Biochemist: The target is FliT, a flagellar protein from Bacillales. What sort of site does it offer?

Structural biologist: A long, mostly helical surface, where hydrophobic side chains are interspersed with charged ones.

Biochemist: Here is the target sequence: MDELISALDKVTVEMVSRIHEASYEDLEKFVDERGLIVDQIIPYIDNGLDKRQQAEINRIFTHDEVLRERMQQLRDEALLKIKQINQAKLQKKSYEYYTVTDSYFIDKKN

And here is the starting design, an 85-residue minibinder: EENEFFKPFFRDSQLKIEERLDELEKIEELLEKDSDDDGSSLSPKKIVLKIFKWELKFDRMKEKIFEAIFNNIDKKERKKKKKKK

Folding the sequences together gives this model.
């Protein structure tokens, strides 16, 4: 249990330390890695956590505001690019209707 | 008393998830309307959808662990009340 909490802390603090340089790929991997650690922690919580372990988990997740802010920044940057592309396409005028494909499998190009 | 941080976060997380679902709907409408994706490469639209989906996953993982901790603390408090009686 303490090994999992330590792994969660390490992954979180390492990302925070380089958050301003993190790409969307870096954050995607981070979210996946942290998710796996959280999924491993949850079954052990039924055995009970002492107050030290609760405090450690609470402290680790105080970093989440910084992490979320970077994710939102990257999203907003991508949205701005889409808006600029749309404005350019309107100027070209002959832009055909374009349906967003079901693209959640794009990550499968691993 | 002891779970004061975990309990307020859990409620706040539910509200934030609802806001993000609304935001996702708006983003999907925007992408459907103005998407130029020929399906061959990563585009800004696909990047936005990926970022939003793992933002949601990011928020949900905190919700999962905090809910589990809150429920465990609640169980212990019920046992303490039984001992007092």
């Amino acid at each position: 249990m303490d090994e999992l909490i330590s792994a969660l802390d390490k992954v979180t603090v390492e990302m925070v330390s380089r958050i301003h340089e993190a790409s969307y790929e870096d954050l995607e991997k981070f979210v996946d890695e942290r998710g796996l650690i959280v999924d491993q922690i949850i079954p052990y919580i039924d055995n009970g956590l002492d107050k030290r372990q609760q405090a450690e988990i609470n402290r680790i997740f105080t970093h989440d505001e910084v992490l979320r802010e970077r994710m939102q920044q990257l999203r907003d940057e991508a949205l701005l690019k889409i808006k600029q592309i749309n404005q350019a396409k309107l100027q070209k005028k002959s832009y055909e209707y374009y349906t967003v494909t079901d693209s959640y499998f794009i990550d499968k190009k691993n | 008393e002891e779970n004061e941080f975990f309990k307020p976060f859990f409620r706040d997380s539910q509200l934030k998830i609802e806001e993000r679902l609304d935001e996702l709907e708006k983003i999907e409408e925007l992408l459907e309307k103005d998407s130029d994706d020929d399906g061959s490469s990563l585009s800004p639209k696909k990047i936005v959808l990926k970022i939003f989906k793992w933002e949601l996953k990011f928020d949900r993982m905190k919700e999962k662990i905090f809910e589990a901790i809150f429920n465990n603390i609640d169980k212990k408090e019920r046992k303490k009340k039984k001992k007092k009686k």

How do they fit together?

Structural biologist: The structures and outcomes here all come from prediction, and none is a binding measurement. The binder's second helix makes most of the interface, laying V48, I51, W54, F58, M61, I65 and I69 along the target, while its first helix adds a few contacts. Each step is compared with the parent, meaning the best design so far.

Biochemist: What happens with D36A/D37G in the binder?

Structural biologist: It ranks about level with the parent. Both positions lie in a loop and have no stable contact with the target before or after. Elsewhere, binder K50 loses its salt bridge to target E28, apparently at little cost. The starting design remains the parent.

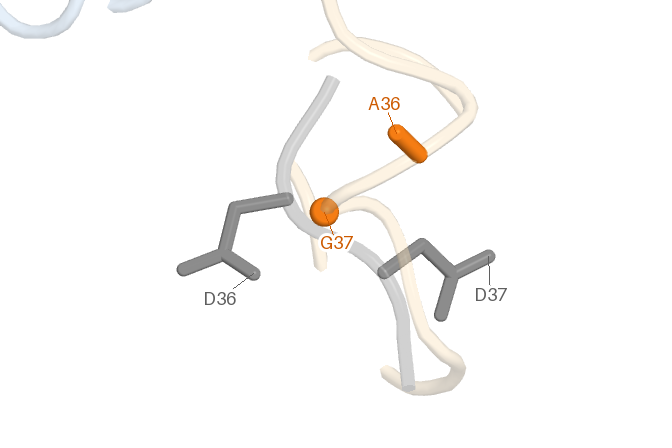
D36A/D37G, with the old binder overlaid on the new pose, old side chains in gray and new in orange; target residues, blue in close-ups, are too distant to appear here. Only one of the repeated predictions is pictured each time, with dashes for its possible hydrogen bonds; the text follows the consensus of the predictions, so the two can differ.

Biochemist: And D37L/K64R?

Structural biologist: The ranking hardly moves, so neither change is kept. Loop residue 37 still has no steady partner. On the second helix, R64 does what lysine does, pairing with target D39 and resting against I42, as one might expect of another long, positive side chain.

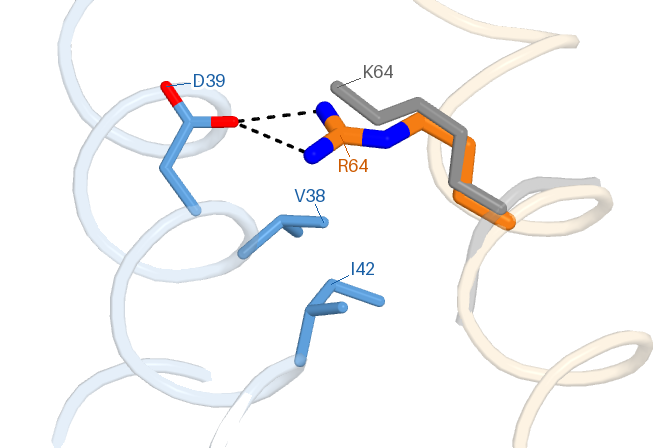
K64R beside target V38, D39 and I42.

Biochemist: What does D34T/D37E do?

Structural biologist: There is no clear predicted gain or loss. In the binder's loop, D34 only grazes target N86 and K89, whereas T34 settles against N86. E37 finds no lasting contact. Binder K45 and W54 also lose touch with target I82 and V31, respectively. The parent stays.

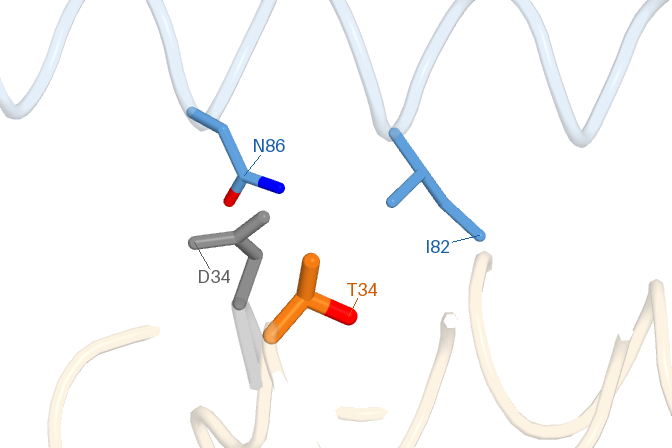
D34T with target I82 and N86.

Biochemist: How does F6G/E32D fare?

Structural biologist: It scores below the parent and is dropped. Binder F6, on the first helix, lies against target Q54 and N58, while E32 has no regular partner. The variant cannot be placed reliably, so its contacts are unknown. Glycine removes the ring and tends to destabilize helices, but aspartate also suits helices less than glutamate, so either change could contribute.

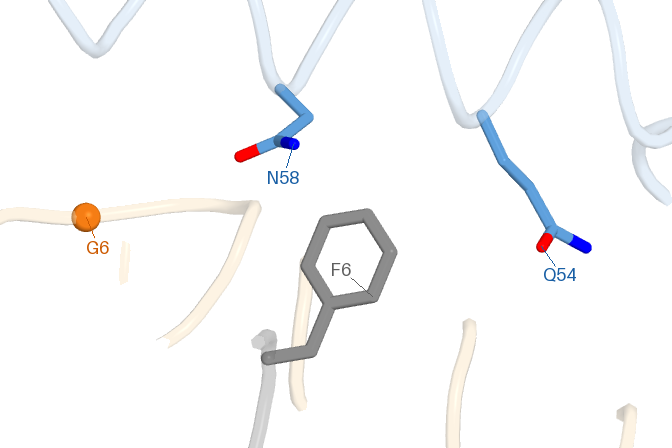
F6G near target Q54 and N58, with the variant overlaid on the parent's pose.

Biochemist: What about E23K/M61N?

Structural biologist: It scores much like the parent, which stays. Binder E23 forms a salt bridge with target R75 that lysine cannot make. Binder M61 spreads over target V31, R34, G35 and V38, while the shorter asparagine reaches only G35. Binder I47 picks up target A78, but the contacts do not really explain why those losses are tolerated.

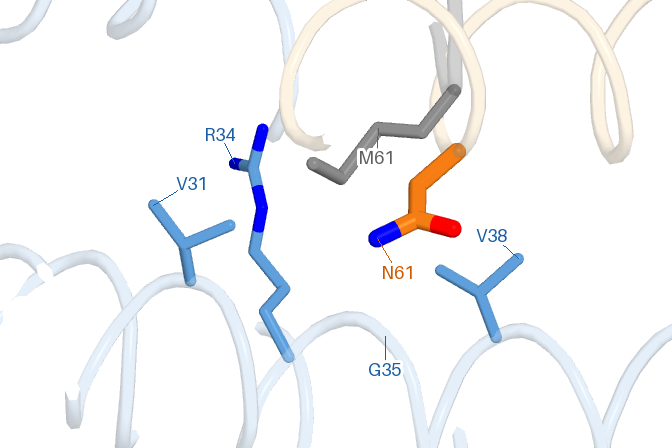
M61N facing target V31, R34, G35 and V38.

Biochemist: And E32Y by itself?

Structural biologist: It is computed to be neutral and is not kept. Neither glutamate nor tyrosine at this first-helix position engages the target consistently, so the ring seems to add nothing to the interface.

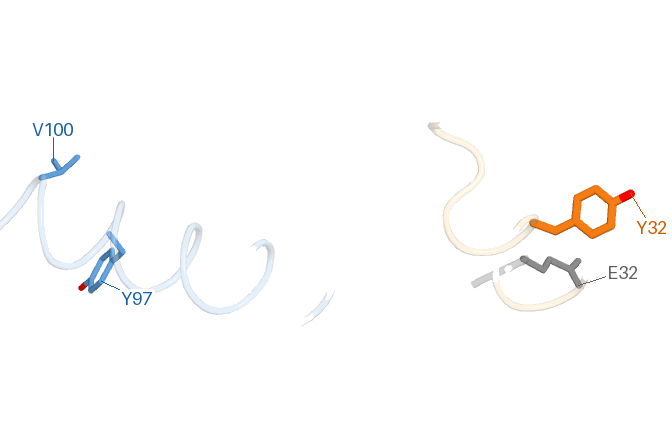
E32Y with target Y97 and V100.

Biochemist: Where does F6E/K50L land?

Structural biologist: It ranks lower and is discarded. In the parent, F6 meets target Q54 and N58, and K50 pairs with target E28; the variant has no dependable placement. The K50 bridge also disappears in the first step without a penalty, and both variants that replace F6 score below the parent. That casts suspicion on losing the ring, although no step isolates it.

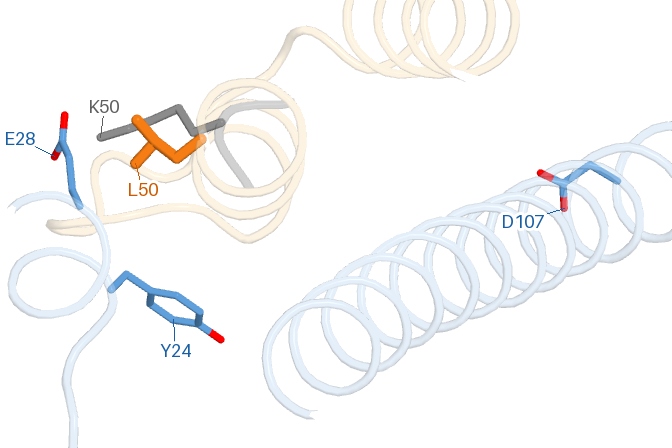
K50L with target Y24, E28 and D107.

Biochemist: What comes of L42M?

Structural biologist: Essentially a tie, leaving the parent in place. Binder L42, early in the second helix, touches target Y24, and methionine does not hold that contact. This bit of packing appears dispensable.

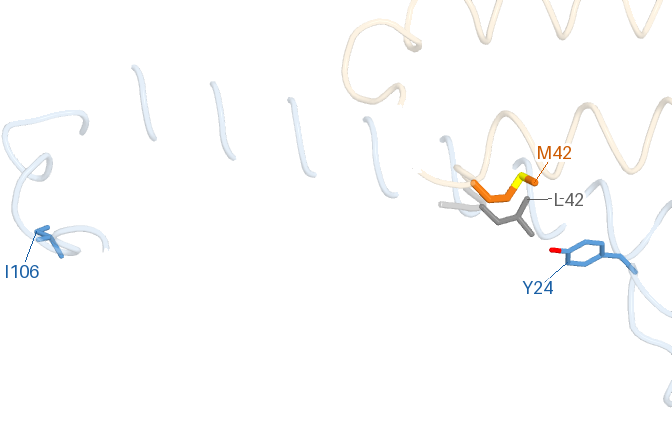
L42M near target Y24 and I106.

Biochemist: How about D36K/F58A?

Structural biologist: The modelled interface deteriorates, and the pair is dropped. Binder F58 sits among target F30, V31, R34, D64, L67 and M71, whereas D36 has no stable contact. The variant's position on the target is uncertain. Alanine would probably leave that largely hydrophobic pocket unfilled, though the charge reversal in the loop cannot be excluded as a cause.

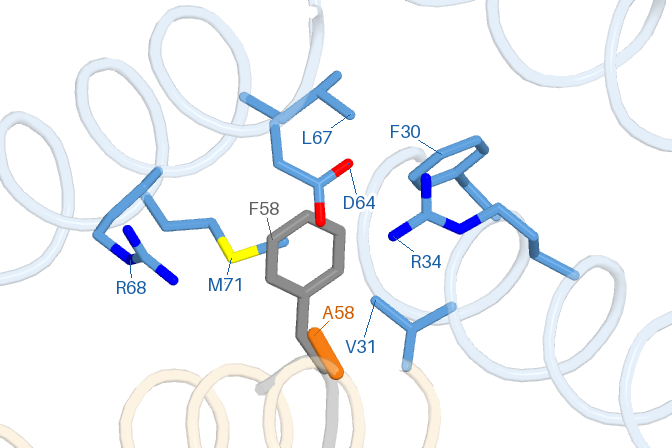
F58A among target F30, V31, R34, D64, L67, R68 and M71.

Biochemist: And P44D/M61Q?

Structural biologist: This ranks higher and becomes the parent. Binder D44 lies against target K81 and I82, as proline does. Q61 retains methionine's packing against target R34, G35 and V38, and adds hydrogen bonds to R34 and the backbone of V31. Glutamine may have the reach that the earlier asparagine lacks, placing its amide while still covering the surface. Since the changes arrive together, neither gets sole credit.

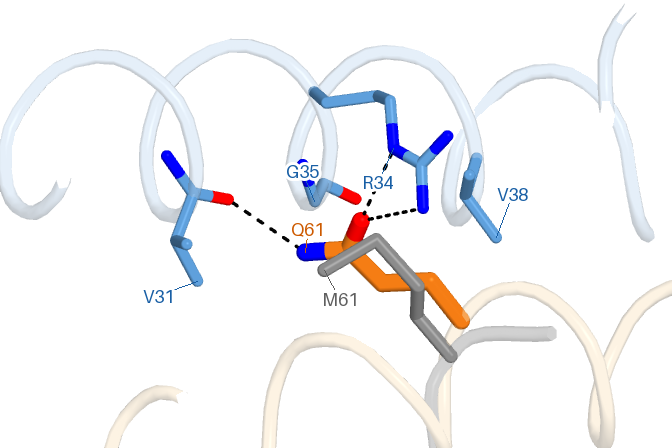
M61Q facing target V31, R34, G35 and V38.

Biochemist: What is the effect of K64N?

Structural biologist: It scores about the same as the parent and is not adopted. The salt bridge to target D39 goes, and asparagine merely brushes I42. Elsewhere, binder S41 meets target I85 and N72 gains a hydrogen bond to the backbone of target I45. Either the bridge matters little or those contacts offset it.

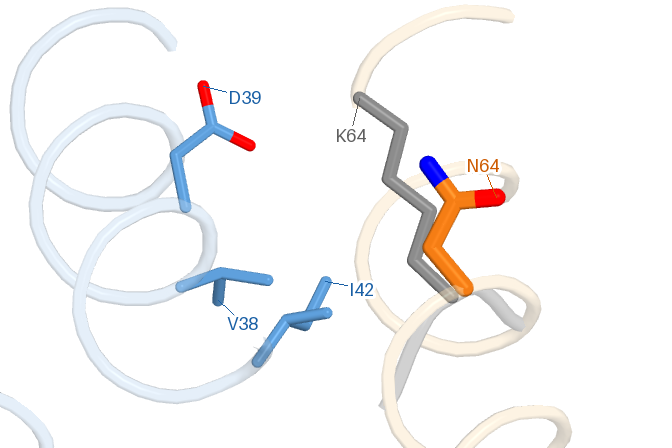
K64N beside target V38, D39 and I42.

Biochemist: What about K45R/K57R?

Structural biologist: The rank is practically unchanged. Binder R45 keeps lysine's contact with target I82. R57 rests more fully on target V31 than lysine does and forms a salt bridge with D32. An extra ion pair need not help, perhaps because charged groups give up water to form it. The parent is retained.

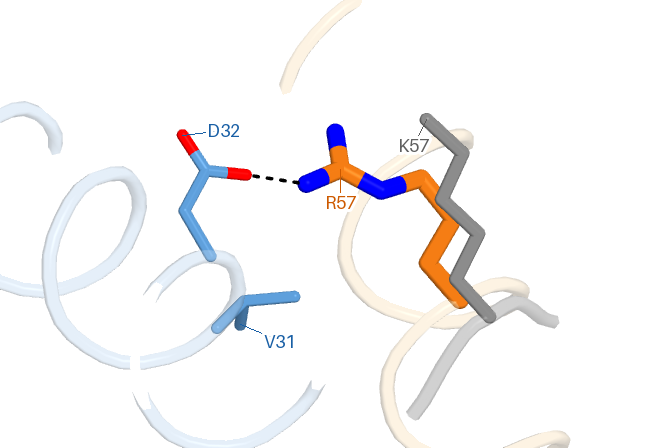
K57R with target V31 and D32.

Biochemist: And I47V?

Structural biologist: No appreciable difference is predicted, so I47 stays. Isoleucine leans on target Y24, while valine, a carbon smaller, only skims Y24 and A78. Close packing here seems to count for little.

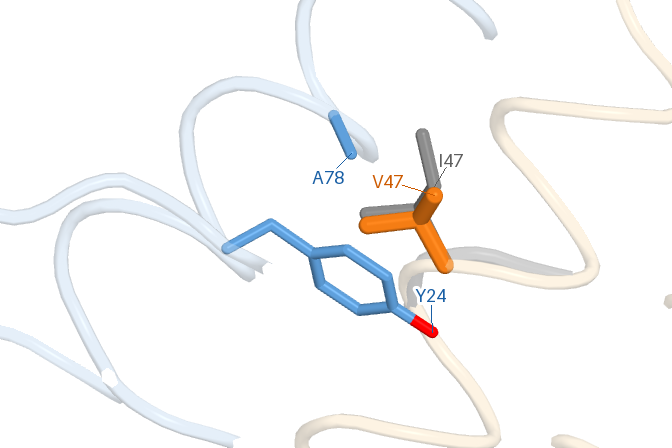
I47V near target Y24 and A78.

Biochemist: How does F58I come out?

Structural biologist: It is a predicted gain and is carried forward. Isoleucine keeps contact with target F30, V31, D64 and M71 but gives up R34, L67 and R68. Meanwhile binder W54, a helical turn away, gains packing against target V31 and M71. A smaller side chain that is still hydrophobic may occupy the pocket while letting the tryptophan settle. Whatever the mechanism, this single change accounts for the gain.

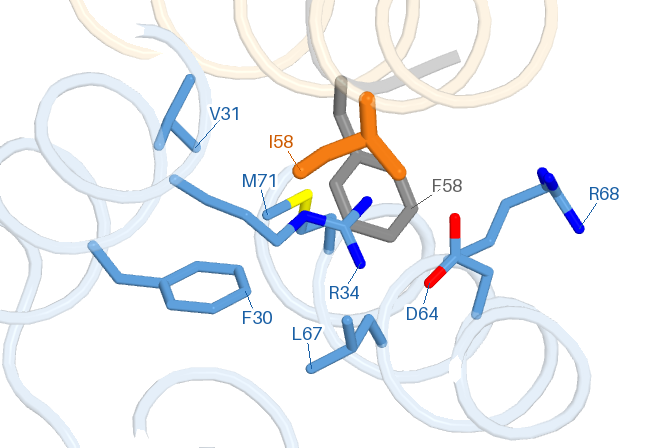
F58I among target F30, V31, R34, D64, L67, R68 and M71.

Biochemist: What happens with I58K/F66Y?

Structural biologist: It ranks alongside the parent and is not kept. Binder K58 leaves target F30 and V31 but runs along L67, R68 and M71, forms a salt bridge with D64 and makes a backbone hydrogen bond with R34. At binder 66, packing on target F61 gives way to a hydrogen bond with N58. Binder W54 loses target L27 and M71, and D59 loses its bridge to target R68, so the gains and losses may cancel.

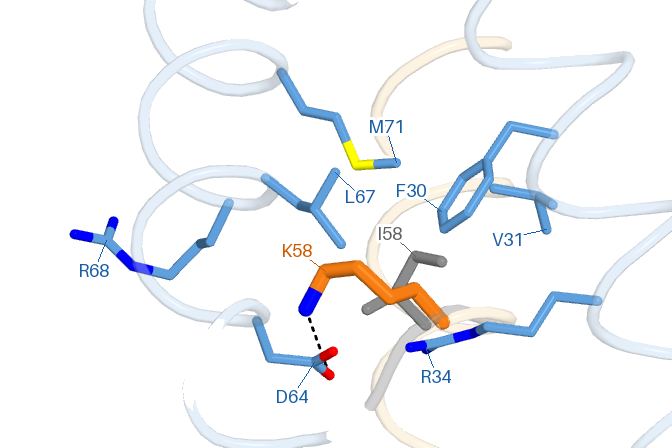
I58K among target F30, V31, R34, D64, L67, R68 and M71.

Biochemist: And F52E/K64N?

Structural biologist: The modelled interface improves, and both changes enter the parent. Binder F52 simply lies against target R75. Glutamate preserves that packing and adds salt bridges to target R75 and K108, plus a hydrogen bond to Y104, although binder E55 loses its own bridge to R75. N64 again gives up target D39. Because K64N alone is neutral on an earlier parent, F52E is the likelier cause, presumably by matching an acid to a basic patch.

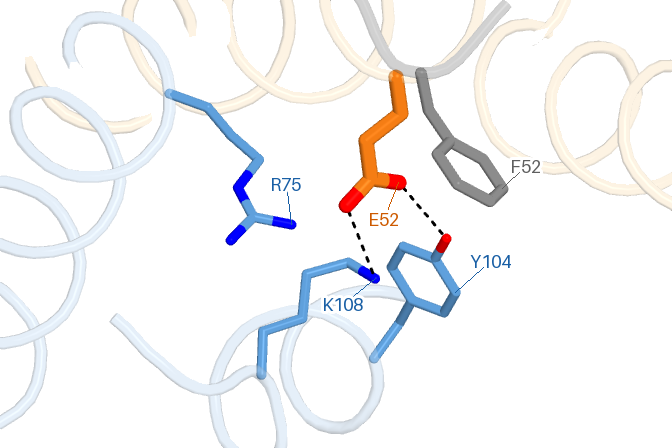
F52E with target R75, Y104 and K108.

Biochemist: What does I47K/I73F give?

Structural biologist: It scores roughly even with the parent, and neither change is kept. Binder K47 still touches target Y24, probably through its hydrocarbon stem, but loses A78. I73 has only a glancing contact with target Q54, and phenylalanine has none that persists. Binder K50 regains its bridge to target E28, with no evident benefit.

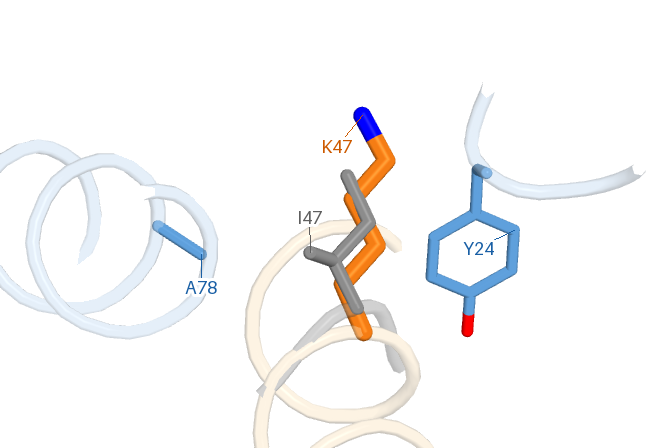
I47K near target Y24 and A78.

Biochemist: Which design is best overall?

Structural biologist: The one carrying P44D/F52E/F58I/M61Q/K64N. It ranks far higher than the start, and its interface is predicted with confidence. Its sequence is: EENEFFKPFFRDSQLKIEERLDELEKIEELLEKDSDDDGSSLSDKKIVLKIEKWELKIDRQKENIFEAIFNNIDKKERKKKKKKK

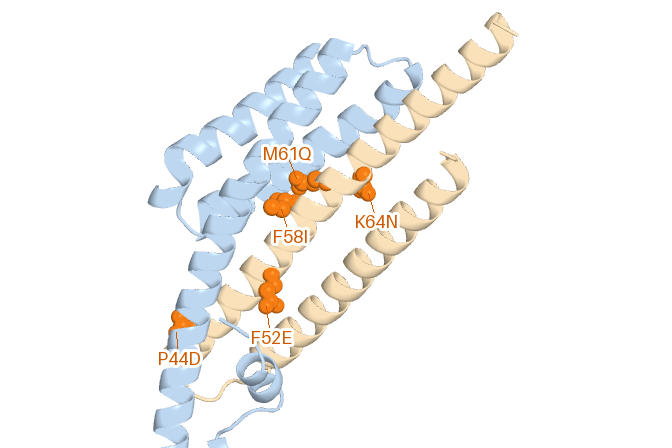
The whole final complex, with the target pale blue, the binder pale orange and side chains that differ from the start as orange spheres.

Biochemist: So what does this target want from a binder?

Structural biologist: The predictions favor a long helix with a hydrophobic face. Binder V48 and I51 cover the region around target L74, R75 and A78, W54 meets target Y24, L27, V31 and M71, and I65 and I69 lie around target I57. No step varies those positions, so their importance is inferred from contacts.

At binder 58, isoleucine is favored over phenylalanine, possibly through its effect on W54, since I58 is not itself among the final design's steady contacts. Polar side chains appear favored where they can reach partners: glutamate at 52 for target R75, Y104 and K108, and glutamine at 61 for target R34 and the V31 backbone, the latter seen only together with aspartate at 44.

The predictions argue against cutting binder 58 down to alanine or replacing F6 with glycine or glutamate, though both warnings come from paired changes. They show little to gain from the loop changes at 34, 36 and 37, or from salt bridges at 57 and 64.